Q: The target is a catechol 2,3-dioxygenase-like lactoylglutathione lyase family enzyme, with this sequence: MIDHVILTVSSFERSVAFYTQAFGPLGITMAMNFEGQDGHPDLKGFGDGKTIFFWLKEGKSNPDGMHIGFVAEDHGQVDAFYKAALEAGAQMIYEPRIFPEYYPGYYAAWVLDPDGYELELVHKS

The starting binder is a 117-residue nanobody: QVQLVESGGGLVQAGGSLRLSCAASGITLGPFYNAWYRQDPGKQRALVARINLSGRTSYDDSVKGRFTISRDNAKNTVHLQMNSLKPEDTAVYYCNAETPSGALEYWGQGTQVTVSS

Here is the predicted structure of the unmutated complex.
């Protein structure tokens, strides 16, 4: 179980707007605006109303080698995430479909966020 | 059966060029990260070049500027163009296809590249 992740993004304004819209279909919203003190960075926290688990830090982005897969509860959630992400400015990699190359129950979509981070939403059946 | 088959290896003089090809059967390479690794005798395989799902490439520092990885989804192939070859590039080169999570991973059998001084 992962407690949290911190993603370094090049612009808070751009990435907060992106993730606010893209995460809408997942029920994930921005819940914390942490102002740093004593050398600690500012952070923007996203969560599901129970925990805050996806944080943004502003700085030099490092998308190479980064891949984040999110669990979808059904195909509809994958479709809705993909649509919301593209409307928010994501770059399309793969639109939602079954990827039999992985296995027949693998339904997923892939996009790049504003800094080039690979984002995947996947439903496994 | 999934197979990755490398070709294009051989003997070449220092300063020369080779183009390695990797043909896939039994899977479509596009939704996989694709990579070339190389291995010296008695050592672990080392990453040479990678191309991710979006087509973004990365290279080991020792080959940057000399080697180019590419993928042709229509032909279901991955290539490594190797220019300005040096004797230290001598190794067995392996084609690799891997999901981002590493849950599925496929390797070719390897092709020998030998660079004479």
């Amino acid at each position: 179980m992962i407690d949290h992740v911190i993603l370094t993004v090049s612009s808070f304004e751009r990435s907060v707007a992106f993730y606010t819209q893209a995460f809408g279909p997942l029920g994930i919203t921005m819940a914390m605006n942490f102002e740093g003190q004593d050398g600690h960075p500012d952070l923007k926290g996203f969560g599901d109303g129970k925990t805050i688990f996806f944080w943004l830090k502003e700085g030099k982005s490092n998308p190479d080698g980064m891949h984040i897969g999110f669990v979808a509860e059904d195909h509809g959630q994958v479709d809705a995430f993909y649509k919301a992400a593209l409307e928010a400015g994501a770059q399309m990699i793969y639109e939602p479909r079954i990827f039999p190359e992985y296995y027949p129950g693998y339904y997923a979509a892939w996009v790049l966020d504003p800094d080039g981070y690979e984002l995947e939403l996947v439903h496994k059946s | 059966q999934v197979q990755l088959v490398e070709s294009g290896g051989g003997l070449v003089q220092a300063g020369g060029s080779l183009r390695l090809s990797c043909a896939a059967s039994g899977i479509t390479l596009g939704p996989f990260y694709n990579a070339w690794y190389r291995q010296d005798p008695g050592k672990q395989r080392a990453l040479v070049a990678r191309i991710n799902l979006s087509g973004r490439t990365s290279y080991d520092d020792s080959v940057k500027g000399r080697f180019t990885i590419s993928r042709d989804n229509a032909k279901n192939t991955v290539h490594l163009q190797m220019n300005s070859l040096k004797p230290e590039d001598t190794a067995v080169y392996y084609c690799n296809a891997e999901t981002p999570s590493g849950a599925l991973e496929y390797w070719g059998q390897g092709t020998q590249v030998t660079v004479s001084s």

Where do they meet?

A: The site spans the target's strand residues H67, I93, Y94, Y106, W110, L112, G116, E118 and E120, and its loop residues P63, D64, R97, F99, E101 and Y102, a surface rich in aromatic and acidic side chains. Numbering is sequential along each chain, with no antibody scheme. All structures and binding outcomes here are computed predictions, not assay measurements.

Q: Taking the starting design as the parent, does L53N in CDR2 strengthen the binder's hold?

A: No, predicted binding gets far weaker. L53 rests against the target's W110, and with asparagine there is no reliable pose. A polar amide is probably a poor substitute for leucine against that broad ring.

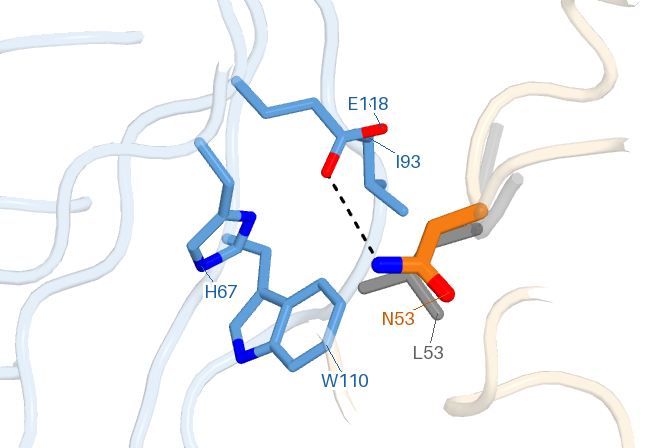
L53N beside target H67, I93, W110 and E118, with the old side chain gray, the new one orange and target residues blue. These views use one predicted model apiece and draw its polar contacts as dashes; the discussion ignores those that don't recur across predictions.

Q: Does binding get better or worse with T28N in CDR1?

A: Most likely neither. Both residues lie against the target's E101, and the binder's P31 adds packing with target Y102 to no apparent benefit. The parent keeps threonine.

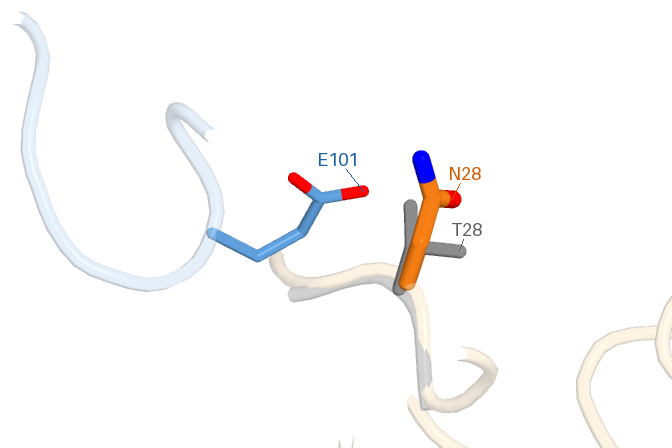
T28N beside target E101.

Q: Does F32Y, also in CDR1, push affinity up or down?

A: Down, as modelled. F32 sits against the target's E101 and Y102, while the tyrosine design cannot be placed with confidence. The only addition is a hydroxyl, which may lack room or a partner.

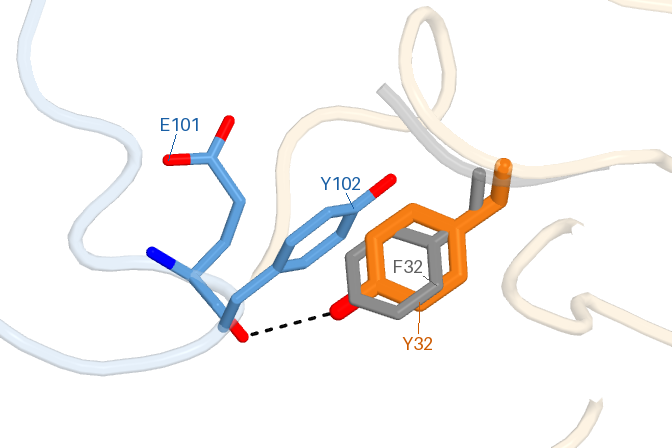
F32Y with target E101 and Y102.

Q: Does G30F, in the same loop, leave binding intact?

A: No, it is predicted to impair binding badly. The backbone of G30 hydrogen-bonds to the target's Y94, and the mutant has no dependable pose. Glycine allows tight approaches and unusual backbone angles, either of which a bulky ring could prevent.

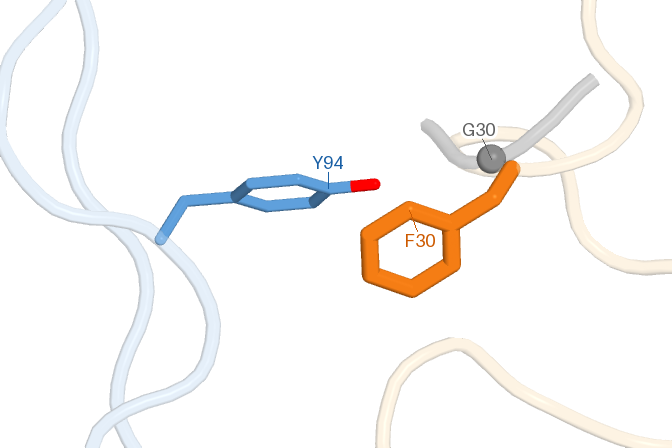
G30F next to target Y94.

Q: Would F32I hurt how the binder sticks?

A: Yes, it's predicted to hurt a great deal. No convincing complex emerges. Isoleucine is hydrophobic too, so the target's E101 and Y102 seem to need phenylalanine's flat shape as well as its nonpolar surface.

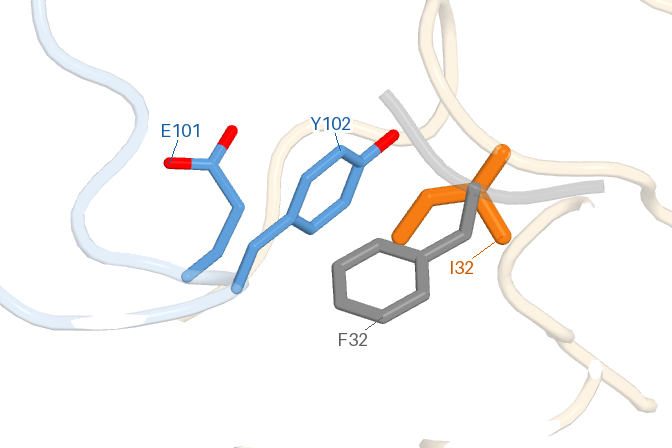
F32I with target E101 and Y102.

Q: Is L53R better, worse or the same as the parent?

A: Far worse, by prediction, with no trustworthy pose. Although the site has several acids, L53 faces the target's W110, where a compact hydrocarbon apparently fits better than a long, charged chain.

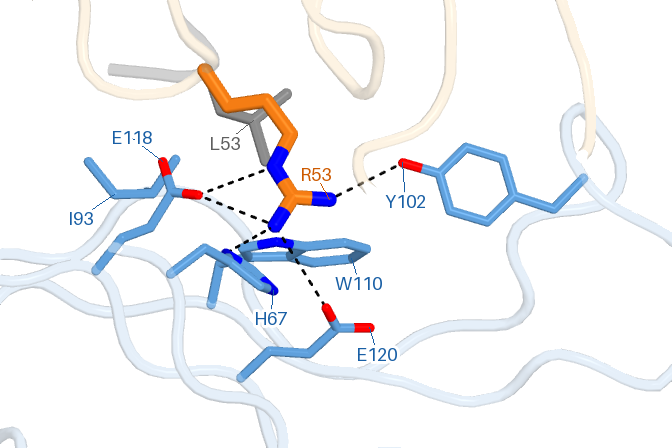
L53R among target H67, I93, Y102, W110, E118 and E120.

Q: Does P100T in CDR3 strengthen the hold?

A: Yes, it strengthens predicted binding, and this design becomes the parent. Proline only leans on the target's H67. Threonine keeps that contact, hydrogen-bonds to target H67 and E120, touches W110 and makes a backbone hydrogen bond to Y102. It brings a hydroxyl and a backbone NH, both absent from proline, which plausibly explains the gain. Elsewhere, binder L53 reaches target Y94, while binder P31 loses contact with target E101 and binder N52 loses its hydrogen bond to target E118.

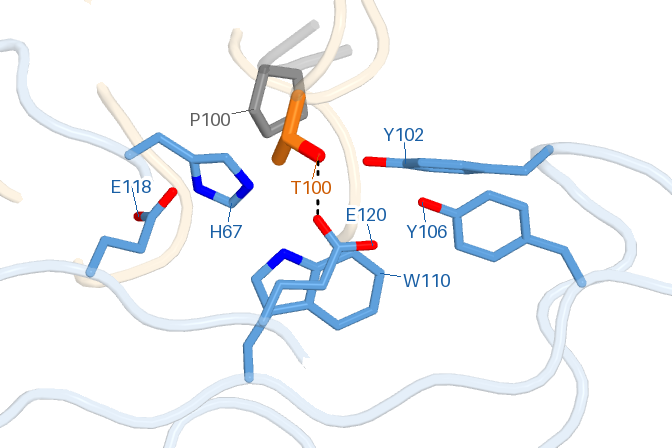
P100T among target H67, Y102, Y106, W110, E118 and E120.

Q: Does binding get better or worse with S54R in CDR2?

A: Much worse, most likely. S54 tucks against the target's I93 and L112, and the arginine design has no well-defined placement. Those hydrophobic neighbours probably offer little room and nothing to offset a charge.

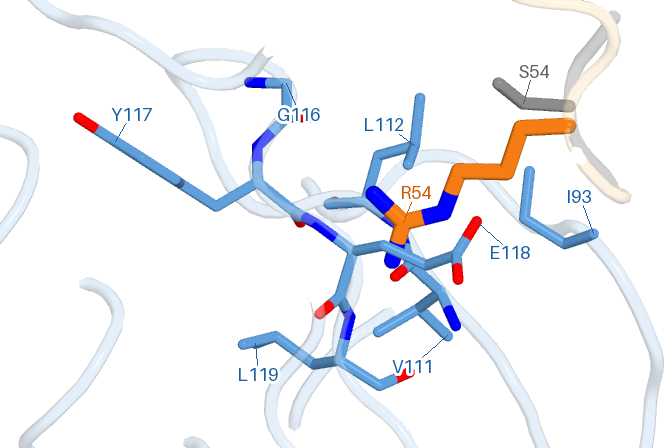
S54R laid onto the parent's pose, near target I93, L112, G116 and E118.

Q: Which way does T28P move affinity?

A: Neither direction, it seems from the prediction. Proline meets the target's E101 as threonine does, and binder P31 regains its own contact with that glutamate. The mutation is not adopted here.

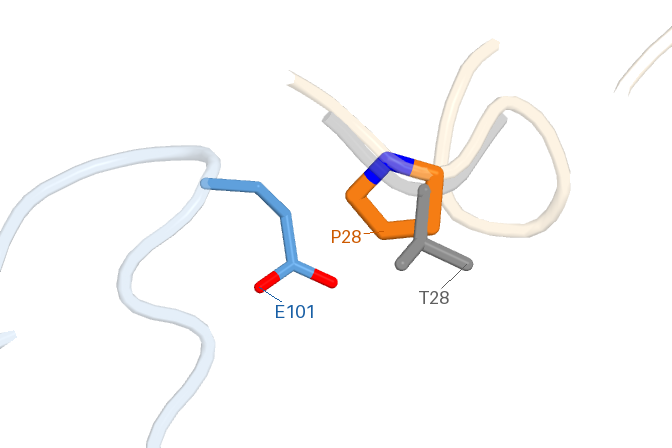
T28P beside target E101.

Q: Does T99I in CDR3 leave binding intact?

A: No, computed binding is severely impaired. The binder's T99 lies against the target's Y102, and isoleucine leaves the pose uncertain. Both side chains branch close to the backbone, so the extra bulk or the missing hydroxyl may be responsible.

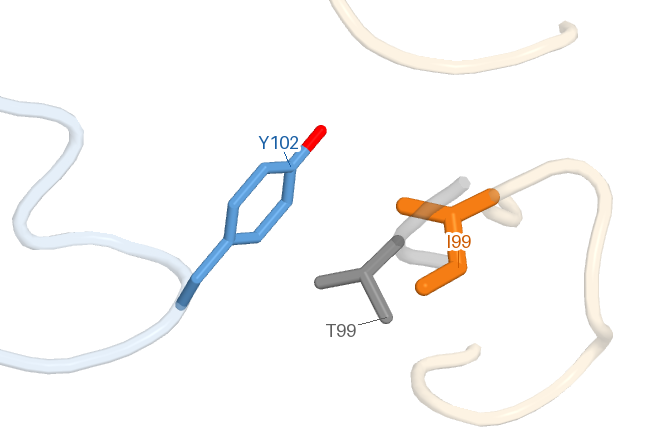
T99I next to target Y102.

Q: Would N52R in CDR2 hurt?

A: No, it is predicted to help, actually. In this parent N52 only grazes the target's E118, whereas arginine hydrogen-bonds to the backbone of target D64. Its reach and positive charge probably suit this acidic area. The new parent carries N52R and P100T.

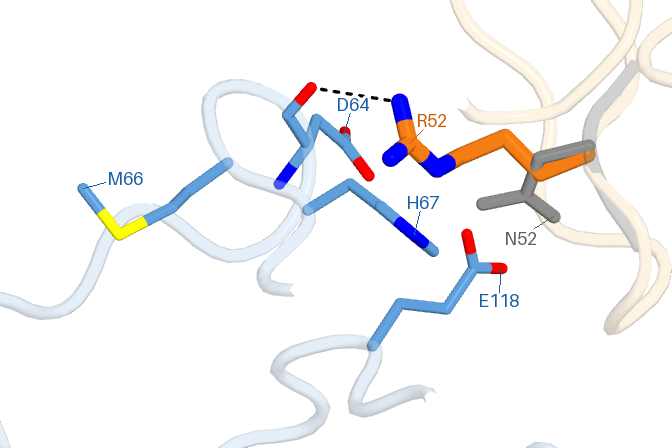
N52R with target D64, M66, H67 and E118.

Q: How does F32T compare with that parent?

A: Worse, as modelled. Threonine loses the ring's contact with target E101 and only brushes Y102. The binder's I27 now meets target E101, and its T28 touches target Y94 and hydrogen-bonds to R97. However, binder G30 and L53 both let go of Y94, and binder Y33 loses a hydrogen bond to target H67. The loop appears to resettle without making up for the missing ring.

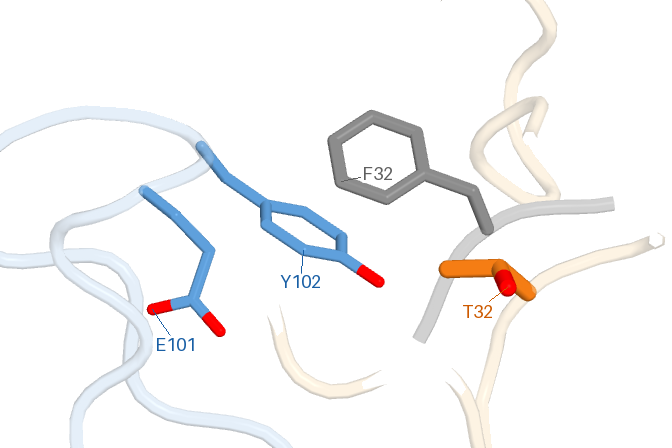
F32T with target E101 and Y102.

Q: Do T28P and Y33V together, both in CDR1, strengthen the hold?

A: Yes, predicted binding strengthens, and both pass into the parent. P28 still lies against the target's E101. Y33 hydrogen-bonds to target H67 and E118, yet valine makes no consistent contact. Binder R56 gains a hydrogen bond to the backbone of target P63, while binder R52 gives up its bond to the D64 backbone and forms a salt bridge with target E118. Removing the tyrosine may give that arginine better access. T28P alone is neutral in an earlier parent, but Y33V never appears alone, so the credit belongs to the pair.

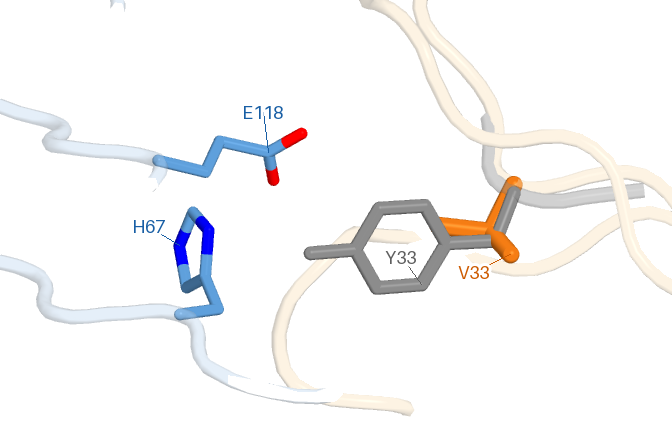
Y33V with target H67 and E118.

Q: Does binding get better or worse with G30K?

A: Far worse, most likely. Lysine touches the target's Y94, but glycine's backbone hydrogen bond to it disappears, as does the packing of binder P31 against it. Together with G30F, this suggests that large side chains disrupt the loop's close fit.

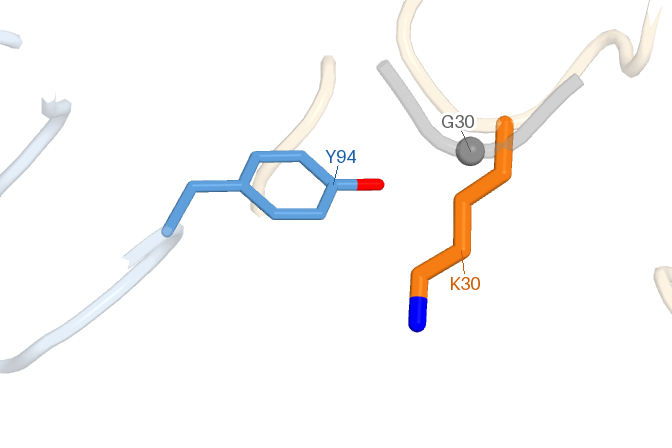
G30K next to target Y94.

Q: Does L53Y push affinity up or down?

A: Sharply down, in the prediction. L53 now nestles against the target's Y94 and W110, and tyrosine yields no reliable pose. Its rigid ring may be too large. Since asparagine and arginine also fare poorly, both leucine's shape and its nonpolar character seem to matter.

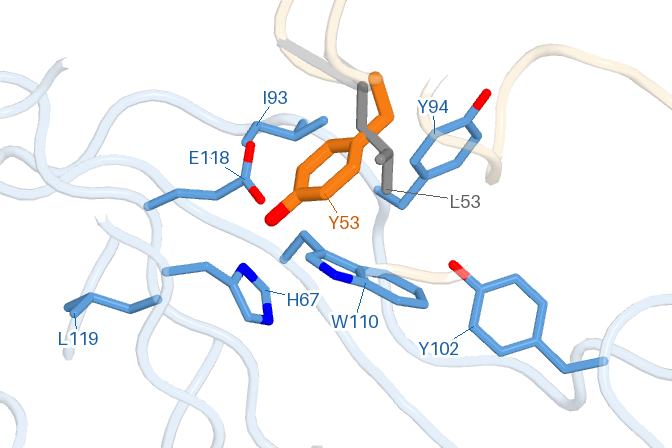
L53Y laid onto the parent's pose, near target H67, I93, Y94, Y102 and W110.

Q: Does P31G in CDR1 leave binding intact?

A: No, it is expected to impair binding greatly. P31 fits against the target's Y94, F99 and E101, and its backbone hydrogen-bonds to target Y102. The glycine design cannot be confidently placed, probably because it loses both a packing surface and the ring that stiffens the loop.

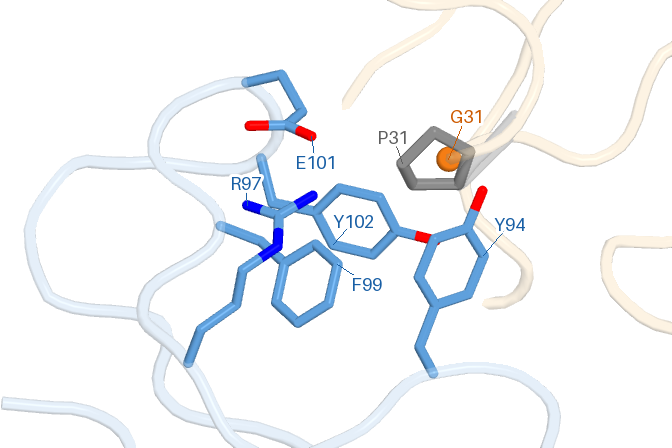
P31G laid onto the parent's pose, near target Y94, R97, F99, E101 and Y102.

Q: Which design comes out best overall?

A: The one carrying T28P, Y33V, N52R and P100T. It is predicted to bind far better than the start, with moderate confidence in its interface. Its sequence is: QVQLVESGGGLVQAGGSLRLSCAASGIPLGPFVNAWYRQDPGKQRALVARIRLSGRTSYDDSVKGRFTISRDNAKNTVHLQMNSLKPEDTAVYYCNAETTSGALEYWGQGTQVTVSS

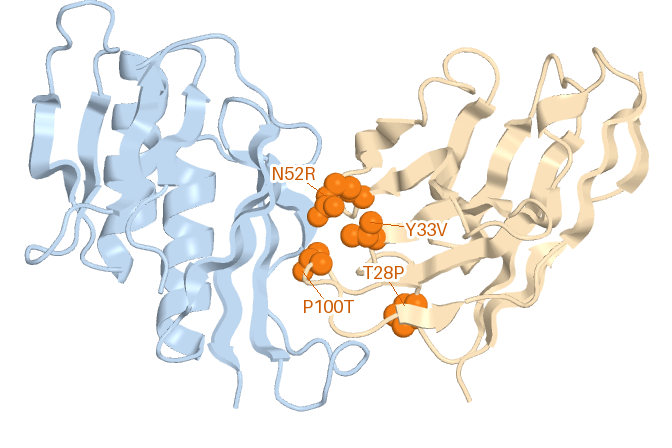
The whole final complex, with the target pale blue, the binder pale orange and the side chains that differ from the start as orange spheres.

Q: So what does this target want from a binder?

A: The predictions favor a close fit to its aromatic residues. The binder's G30, P31 and F32 supply a glycine backbone, a rigid ring and a flat nonpolar face along the target's Y94, F99, E101 and Y102. Binder L53 lays a medium-sized hydrocarbon against target Y94 and W110, while the small S54 and T99 meet target I93 and L112, and Y102, respectively.

At the polar parts of the site, they favor hydrogen-bond donors and positive charge. Binder T100 bonds to target E120 and Y102, and binder R52 and R56 pair with target E118 and D64, respectively. Binder position 28 tolerates threonine, asparagine or proline, and valine at 33 does well alongside P28 and R52.

The predictions disfavor large side chains at binder position 30, glycine at 31, isoleucine at 99, arginine at 54, and every replacement tried for F32 or L53.